Scientist: The target is a thioredoxin-dependent peroxiredoxin from Rubrobacteraceae.

Target sequence: MANLPQQGQPLPPMDLVAEDGSSVGPDDLTGQRTVLYFYPKDDTPGCTKEACAFRDRMADYGEAGIKVYGVSLDSPESHREFREKYSLNFPLLTDEDGRAAEALGIMNEDKGYASRVTFLLSPDGNVAKVYPEVSPETHADEILSDADSI

Starting minibinder sequence: GLDELAEEIEEQMDKFIEGMKNKKLFKKIKEIALESLRKSKSVKEFQINFEPEEIKLFEKFDEEDKELYMKFYKKMKEQIREYESR

Here is the predicted structure of the unmutated complex.
Amino acid sequence: MANLPQQGQPLPPMDLVAEDGSSVGPDDLTGQRTVLYFYPKDDTPGCTKEACAFRDRMADYGEAGIKVYGVSLDSPESHREFREKYSLNFPLLTDEDGRAAEALGIMNEDKGYASRVTFLLSPDGNVAKVYPEVSPETHADEILSDADSI
Amino acid sequence: GLDELAEEIEEQMDKFIEGMKNKKLFKKIKEIALESLRKSKSVKEFQINFEPEEIKLFEKFDEEDKELYMKFYKKMKEQIREYESR
């Protein structure tokens, strides 16, 4: 039984695949604060609203020194299409076979995708905050507000 | 369940259905949404139960219907937020 990591804990080992085929692992998630937001599926209503909300605020995230990664089980090709369609300006990573979602305890095995859960990471790569309950339209603002107090 | 919210969302979906090319598919999403609302004890429970089915069916729309559905989706979320504020 995988458990959702809590504040102060490291993420479990994981290898995520960027759109260009390169790996993103724990060493790539250090050095600055990082938002790692998991979502069910590219180009669907809730997921599009969430991605567009992050897109619209990327200047603010840049000023705050916070990297943003979206993660789903969708292929790199699907991510490229999704990013192009909505002009998304941050990386989308593939969780091959849902391995990261499973290790994090957020895999919806009956549905074949990750639950909508976000991890805010401190510069050392440890979890600063977990968002197990996400409202797609307002989540990007919620994180920025919280980041002011960490 | 969430019977009052279900009535409000049904009314909203009825406003959108005439603009949809694939009315049959939209009606199927409507039936699932209303059943889920009536069975659910909370908005969170509804969202967890409904989104998987919504995703599955939404992917079957062509681009015109997807755009119209996104307008409905925005309105539905506004109705949910208003309901929660009561």
């Amino acid at each position: 039984m995988a458990n959702l990591p809590q504040q102060g804990q490291p993420l479990p080992p994981m290898d995520l695949v960027a759109e260009d085929g390169s790996s993103v692992g724990p060493d790539d998630l250090t050095g600055q604060r990082t938002v790692l937001y998991f979502y069910p599926k590219d180009d669907t209503p809730g997921c599009t609203k969430e991605a567009c909300a992050f897109r619209d605020r990327m200047a603010d995230y840049g000023e705050a020194g916070i990297k943003v990664y979206g993660v789903s089980l969708d292929s790199p090709e699907s991510h490229r299409e999704f990013r192009e369609k909505y002009s998304l300006n941050f990386p989308l990573l593939t969780d091959e076979d849902g391995r990261a979602a499973e290790a994090l305890g957020i895999m919806n095995e009956d549905k074949g995708y990750a639950s909508r859960v976000t991890f805010l990471l401190s510069p050392d790569g440890n979890v600063a905050k977990v968002y197990p309950e996400v409202s797609p339209e307002t989540h990007a603002d919620e994180i920025l507000s919280d980041a002011d107090s960490i | 369940g969430l019977d009052e919210l279900a009535e409000e969302i049904e009314e909203q979906m009825d406003k959108f259905i005439e603009g949809m090319k694939n009315k049959k598919l939209f009606k199927k999403i409507k039936e699932i949404a209303l059943e889920s609302l009536r069975k659910s004890k909370s908005v969170k429970e509804f969202q967890i139960n409904f989104e998987p089915e919504e995703i599955k069916l939404f992917e079957k729309f062509d681009e015109e219907d997807k755009e119209l559905y996104m307008k409905f989706y925005k309105k539905m979320k506004e109705q949910i937020r208003e309901y929660e504020s009561r």

Colleague: All structures and binding outcomes here are computed predictions, with no measurements behind them.

Scientist: What does the binder edit K77L do to binding?

Colleague: It strengthens predicted binding and becomes the running best. On binder helix 4, the lysine rests against target E137. Leucine keeps that contact and adds target K49. It probably suits the carbon stretches of both side chains, while removing a positive charge near K49.

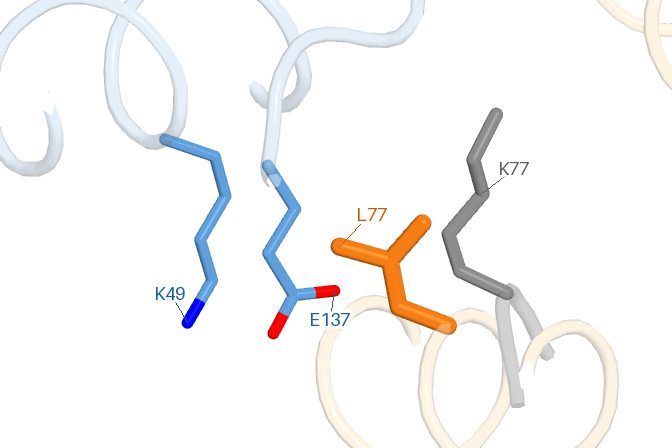
K77L beside target K49 and E137, with the old side chain gray, the new one orange and target residues blue. Dashes in these pictures mark polar contacts in a single prediction; a bond that most other predictions lack is treated as absent in the text.

Scientist: Does K74R make a better or a worse binder?

Colleague: Neither; predicted binding stays comparable, so the edit is dropped. The helix 4 lysine only grazes target K49, and arginine makes no lasting target contact. Both are positive, so neither is likely to complement K49.

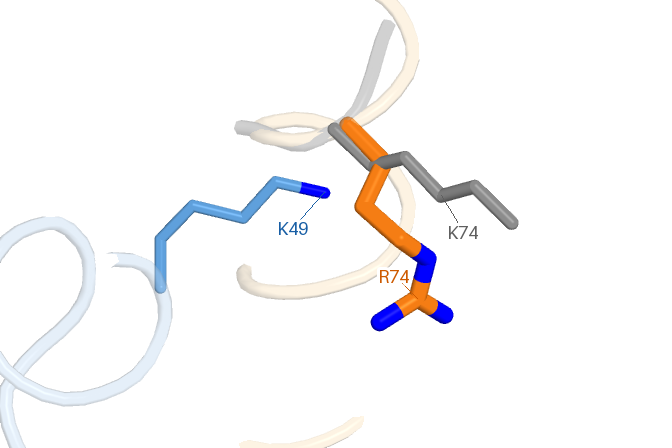
K74R with target K49.

Scientist: Rate I55V+Y73R: helps, hurts, or neutral?

Colleague: It hurts predicted binding badly. Binder I55, on helix 3, nestles among target P40, K41, T44 and Y113, while Y73, on helix 4, covers target P45, G46 and K49. The variant sits differently, with valine against target P13 and A103 and arginine against P13. A smaller hydrophobic group and a positive charge near K49 could each undermine the original fit.

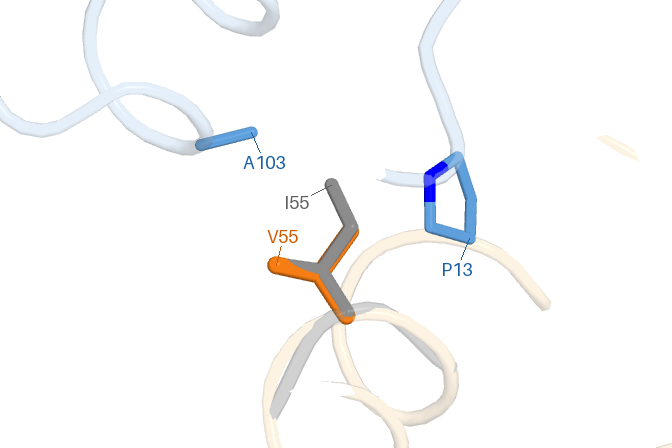
I55V with target P13 and A103, the old binder laid onto the new pose.

Scientist: Does binding rise after I48L+E51D?

Colleague: No, it is predicted to fall sharply, and the binder has no reliable placement. On helix 3, I48 lies against target E133, and E51 forms a salt bridge with target R116. Aspartate keeps the charge but may be too short to reach, although leucine's different branching could also matter.

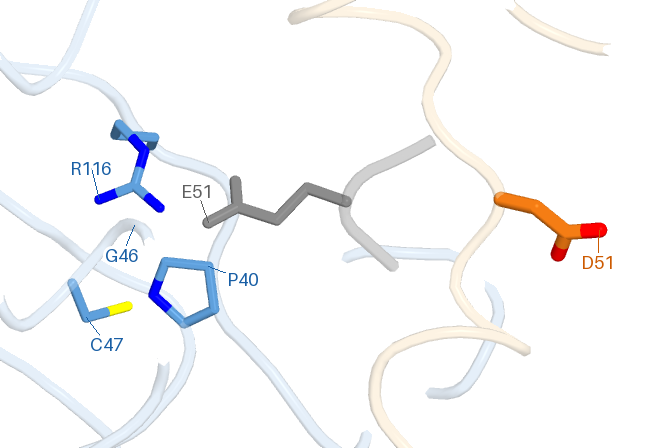
E51D with target P40, G46, C47 and R116, the variant laid onto the earlier pose.

Scientist: Is the I9L variant better, worse, or the same as the running best?

Colleague: About the same in the predictions, so I9 stays. This position is on binder helix 1, where neither side chain keeps contact with the target.

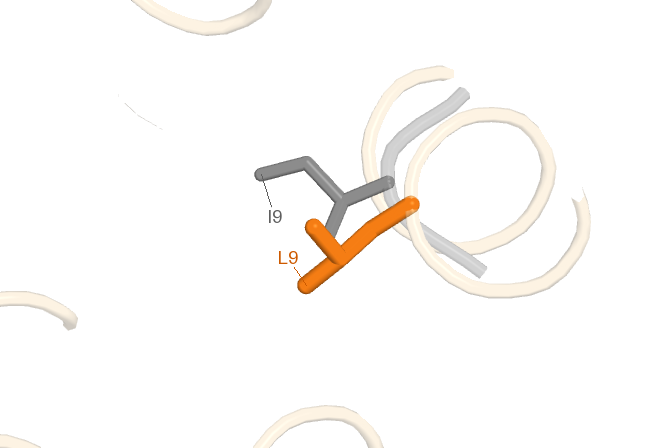
I9L, with no target residue near enough to draw.

Scientist: What does E51W+K74N do to binding?

Colleague: It greatly weakens modelled binding, leaving no convincing bound arrangement. Tryptophan is bulky and neutral, so it cannot replace the salt bridge from binder E51 to target R116. That seems a likelier cause than losing binder K74's faint touch on target K49, but the edits aren't separated.

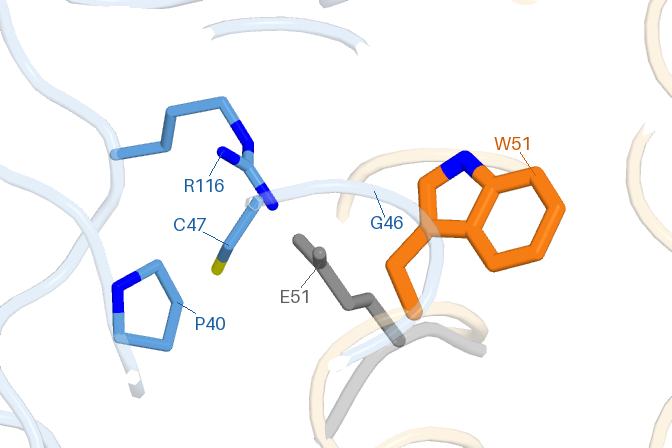
E51W with target P40, G46, C47 and R116, the variant overlaid on the earlier pose.

Scientist: Is the binder better or worse with E54V+Y73T?

Colleague: Far worse, by prediction, and its position on the target becomes uncertain. Binder E54 on helix 3 and Y73 on helix 4 both press against target P45, with the tyrosine also reaching G46 and K49. The replacements are shorter and branch near the backbone, which helices tend to disfavor, so both packing and helix stability may suffer.

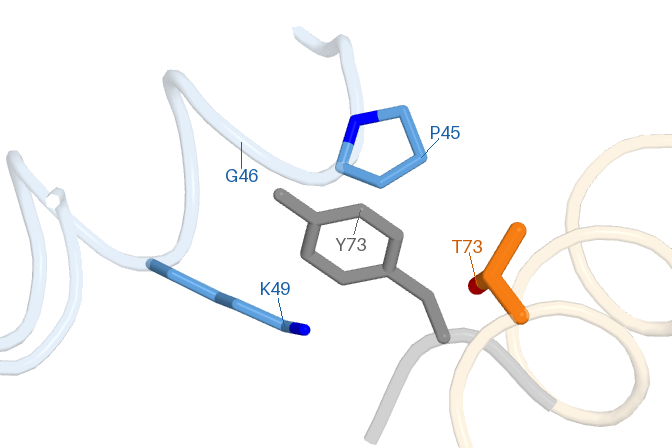
Y73T with target P45, G46 and K49.

Scientist: Does K44L+K74D help, hurt, or make no difference?

Colleague: It helps predicted binding, and both edits join K77L in the running best. On helix 3, leucine leans on target E133, as the lysine does. At binder position 74, a glancing contact with target K49 becomes a salt bridge. That charge pairing is a plausible source of the gain, though leucine may contribute too.

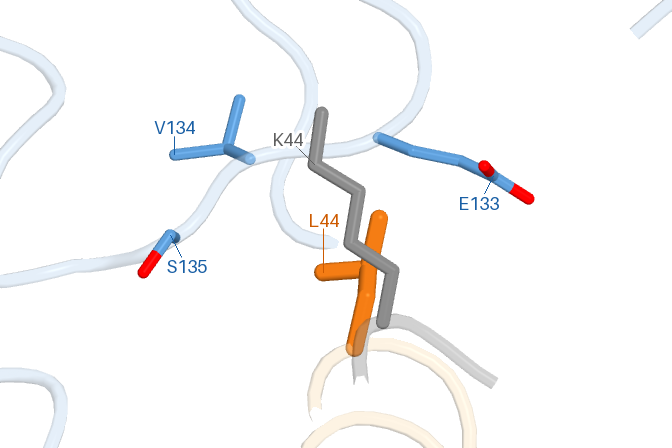
K44L with target E133, V134 and S135.

Scientist: Does binding go up with Q47V+L77D?

Colleague: No, computed binding falls. On helix 3, position 47 merely trades a light touch on target S135 for one on P136. At binder position 77, aspartate still meets target E137, but loses leucine's packing with target K49 and brings two negative charges together. That looks like the main cost, without ruling out the valine.

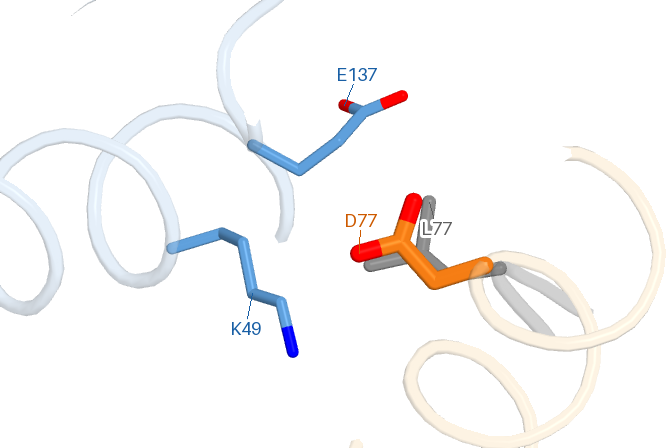
L77D with target K49 and E137.

Scientist: How does L44R+E54N compare with the running best?

Colleague: It is predicted to be worse. Arginine lies against target E133 just as leucine does, with no salt bridge despite their opposite charges. The shorter asparagine hardly reaches target P45, which binder E54 packs against. Thinner coverage of that proline may be part of the loss.

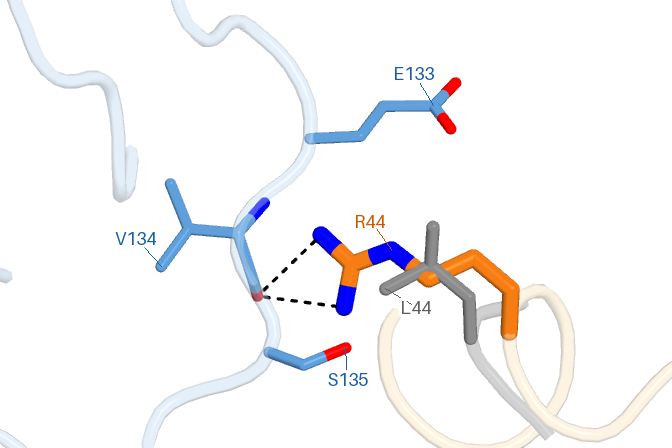
L44R with target E133, V134 and S135.

Scientist: What effect does Q47M have on binding?

Colleague: Nothing notable; predicted binding holds steady, and Q47 stays. The glutamine only brushes target S135, and methionine finds no regular partner, so little appears to be lost or gained.

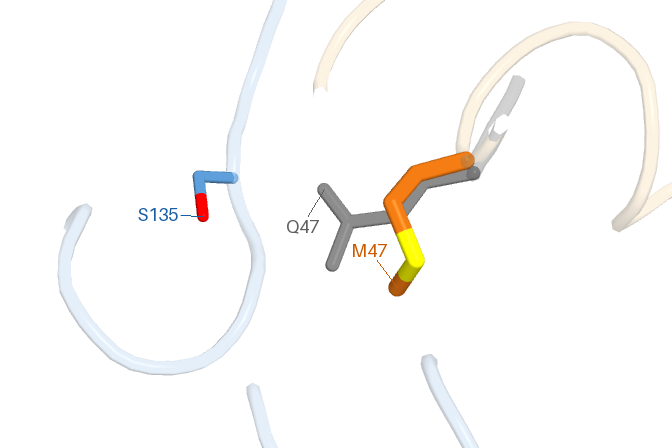
Q47M with target S135.

Scientist: Would E51D+P52D give a better or a worse binder?

Colleague: A much worse one in the predictions, with no dependable fit to the target. In the running best, E51 pairs with target R116, and its helix 3 neighbor P52 rests on target K111. An aspartate might in principle attract K111, but no such benefit shows. Shortening the acid at binder position 51 is again a suspect, though not an isolated one.

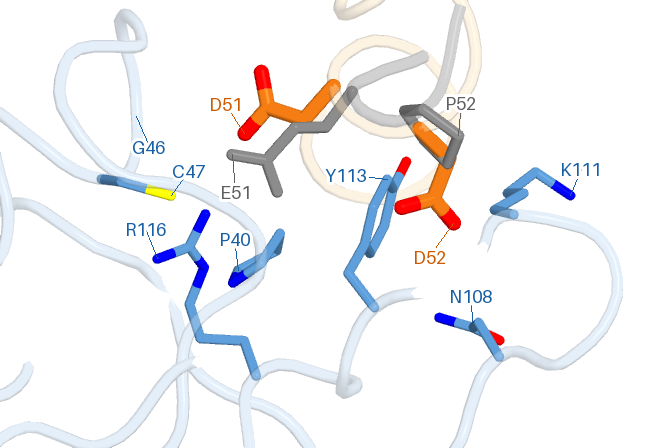
E51D+P52D with target residues including K111, Y113 and R116, the variant laid onto the earlier pose.

Scientist: How would you rate E54I+F58V?

Colleague: It hurts predicted binding severely, and no clear binding position remains. Binder E54 meets target P45, and F58, one turn along helix 3, spreads its ring over target T44 and P45. Valine probably cannot cover the same surface, and two side chains that branch near the backbone may also strain the helix.

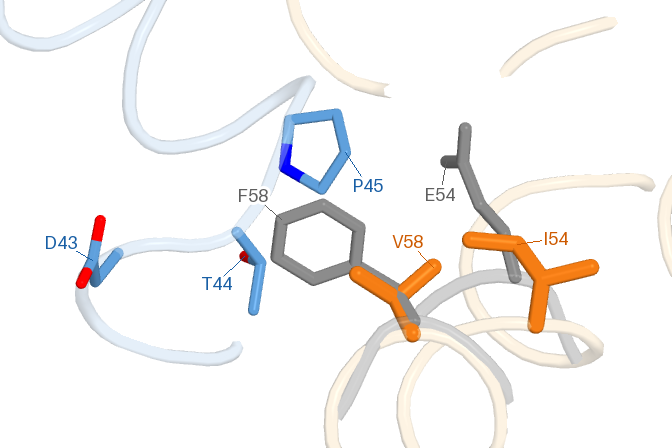
E54I+F58V with target D43, T44 and P45, the variant overlaid on the earlier pose.

Scientist: Does binding increase after M70I+D74W?

Colleague: No, modelled binding drops. On helix 4, M70 touches target P45 and T48, whereas isoleucine keeps only P45. Tryptophan lies against target K49 and C52 but gives up the salt bridge to K49. Elsewhere, binder Y73 loses its packing with K49, and binder R81 leaves a salt bridge with target E137 and sits near the like-charged K49. A new hydrogen bond from binder Q47 to E137 apparently doesn't compensate.

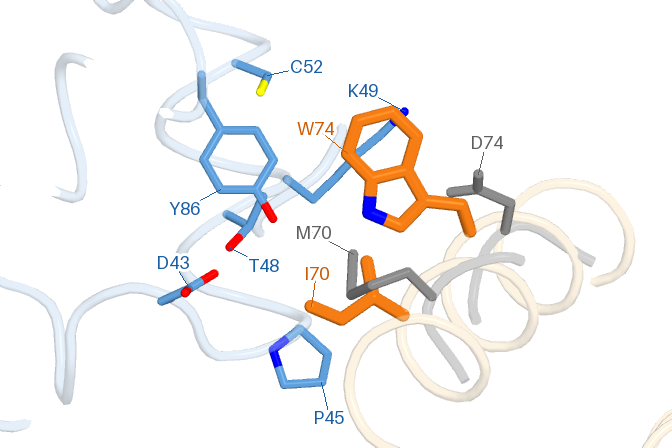
M70I+D74W with target residues including P45, T48, K49 and C52.

Scientist: Is P52W better, worse, or the same as the running best?

Colleague: About the same by prediction, so P52 stays. Tryptophan exchanges proline's contact with target K111 for contacts with target P40, N108, Y113 and S115, while binder R81 loses its salt bridge to target E137. The gains and losses may simply cancel.

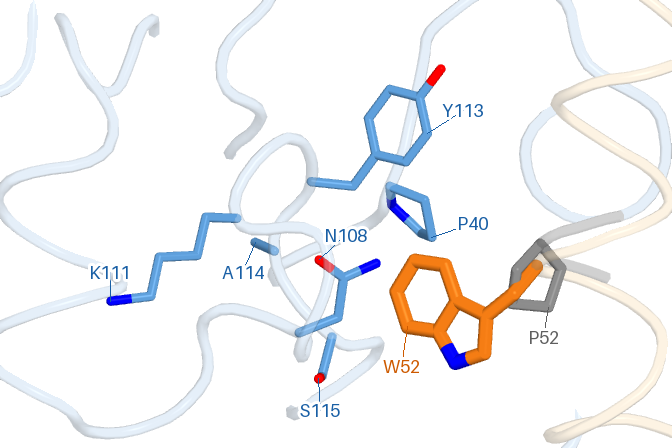
P52W with target residues including P40, N108, K111, Y113 and S115.

Scientist: What happens to binding with E51D+I55Y?

Colleague: It is predicted to weaken drastically, and the binder cannot be placed with any certainty. Aspartate may fall short of target R116, which binder E51 reaches, and tyrosine may be too large for the space I55 fills among target P40, T44 and Y113. Either edit could be responsible.

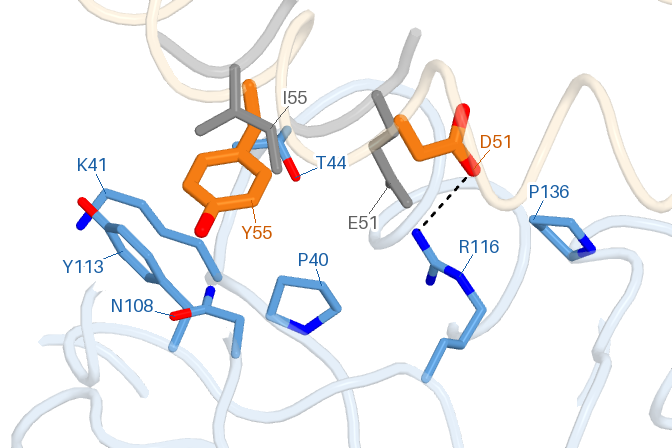
E51D+I55Y with target residues including P40, T44, Y113 and R116.

Scientist: Does F58Y turn this into a better or a worse binder?

Colleague: Neither; computed binding is comparable, and F58 is kept. Both rings lie over target T44 and P45, which suggests that the ring does the work and the added hydroxyl is merely tolerated.

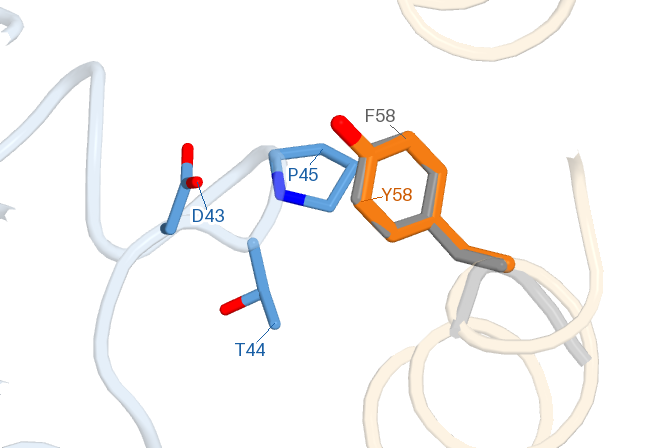
F58Y with target D43, T44 and P45.

Scientist: Rate E54P+F58A: helpful, harmful, or neutral?

Colleague: Very harmful to predicted binding, with no trustworthy bound arrangement. Alanine removes the ring that covers target T44 and P45. Proline replaces another partner of P45 and, lacking a backbone hydrogen bond donor, may distort binder helix 3.

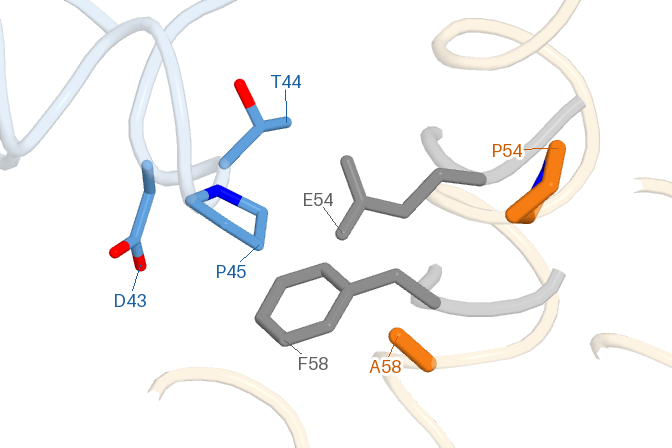
E54P+F58A with target D43, T44 and P45.

Scientist: Does binding rise with K56D?

Colleague: Yes, predicted binding rises, and the edit joins the running best. The helix 3 lysine has no consistent target partner, whereas aspartate lies against target K111 and forms a salt bridge with it. That attraction seems to outweigh the loss of binder R81's salt bridge to target E137.

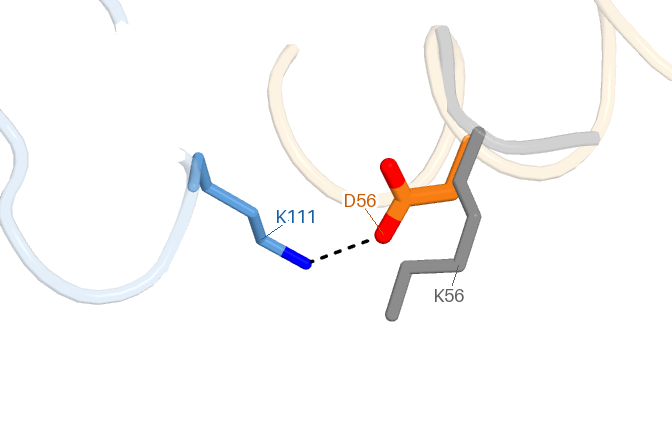
K56D with target K111.

Scientist: Which design is best overall?

Colleague: The one carrying K44L+K56D+K74D+K77L. It is predicted to bind far better than the starting design, and its interface is modelled with confidence.

Final sequence: GLDELAEEIEEQMDKFIEGMKNKKLFKKIKEIALESLRKSKSVLEFQINFEPEEIDLFEKFDEEDKELYMKFYDKMLEQIREYESR

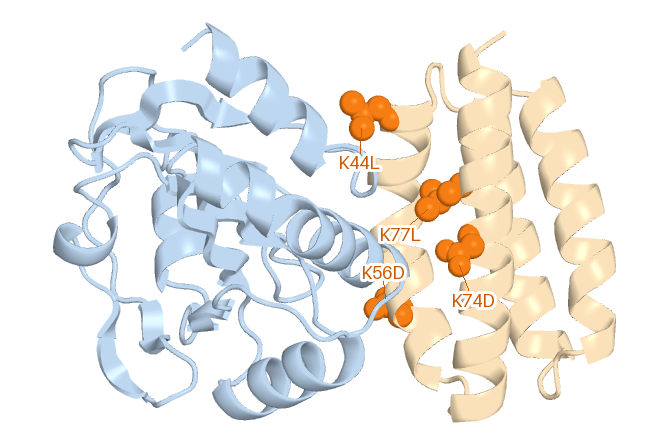
The final complex, with the target pale blue, the binder pale orange and the side chains that differ from the start as orange spheres.

Scientist: What does this target want from a binder?

Colleague: The predictions favor close packing by binder helices 3 and 4 around target P45, supplied by E54, F58, Y69, M70 and Y73. Position 58 accepts either phenylalanine or tyrosine, and isoleucine at 55 fits among target P40, T44 and Y113. Leucine suits binder position 77, against target K49 and E137, and appears to suit 44, against target E133 and S135.

They also favor acids facing the target's positive side chains: binder E51 with target R116, D56 with target K111, and D74 with target K49. Glutamate's length seems to matter at 51, since every variant that replaces it fares far worse, although each carries a second edit.

The same caution about paired edits applies to what the predictions disfavor: losing the aromatic rings at binder positions 58 and 73, shrinking or enlarging I55, replacing E54, giving up the acid at 74, or putting an acid at 77 beside target E137.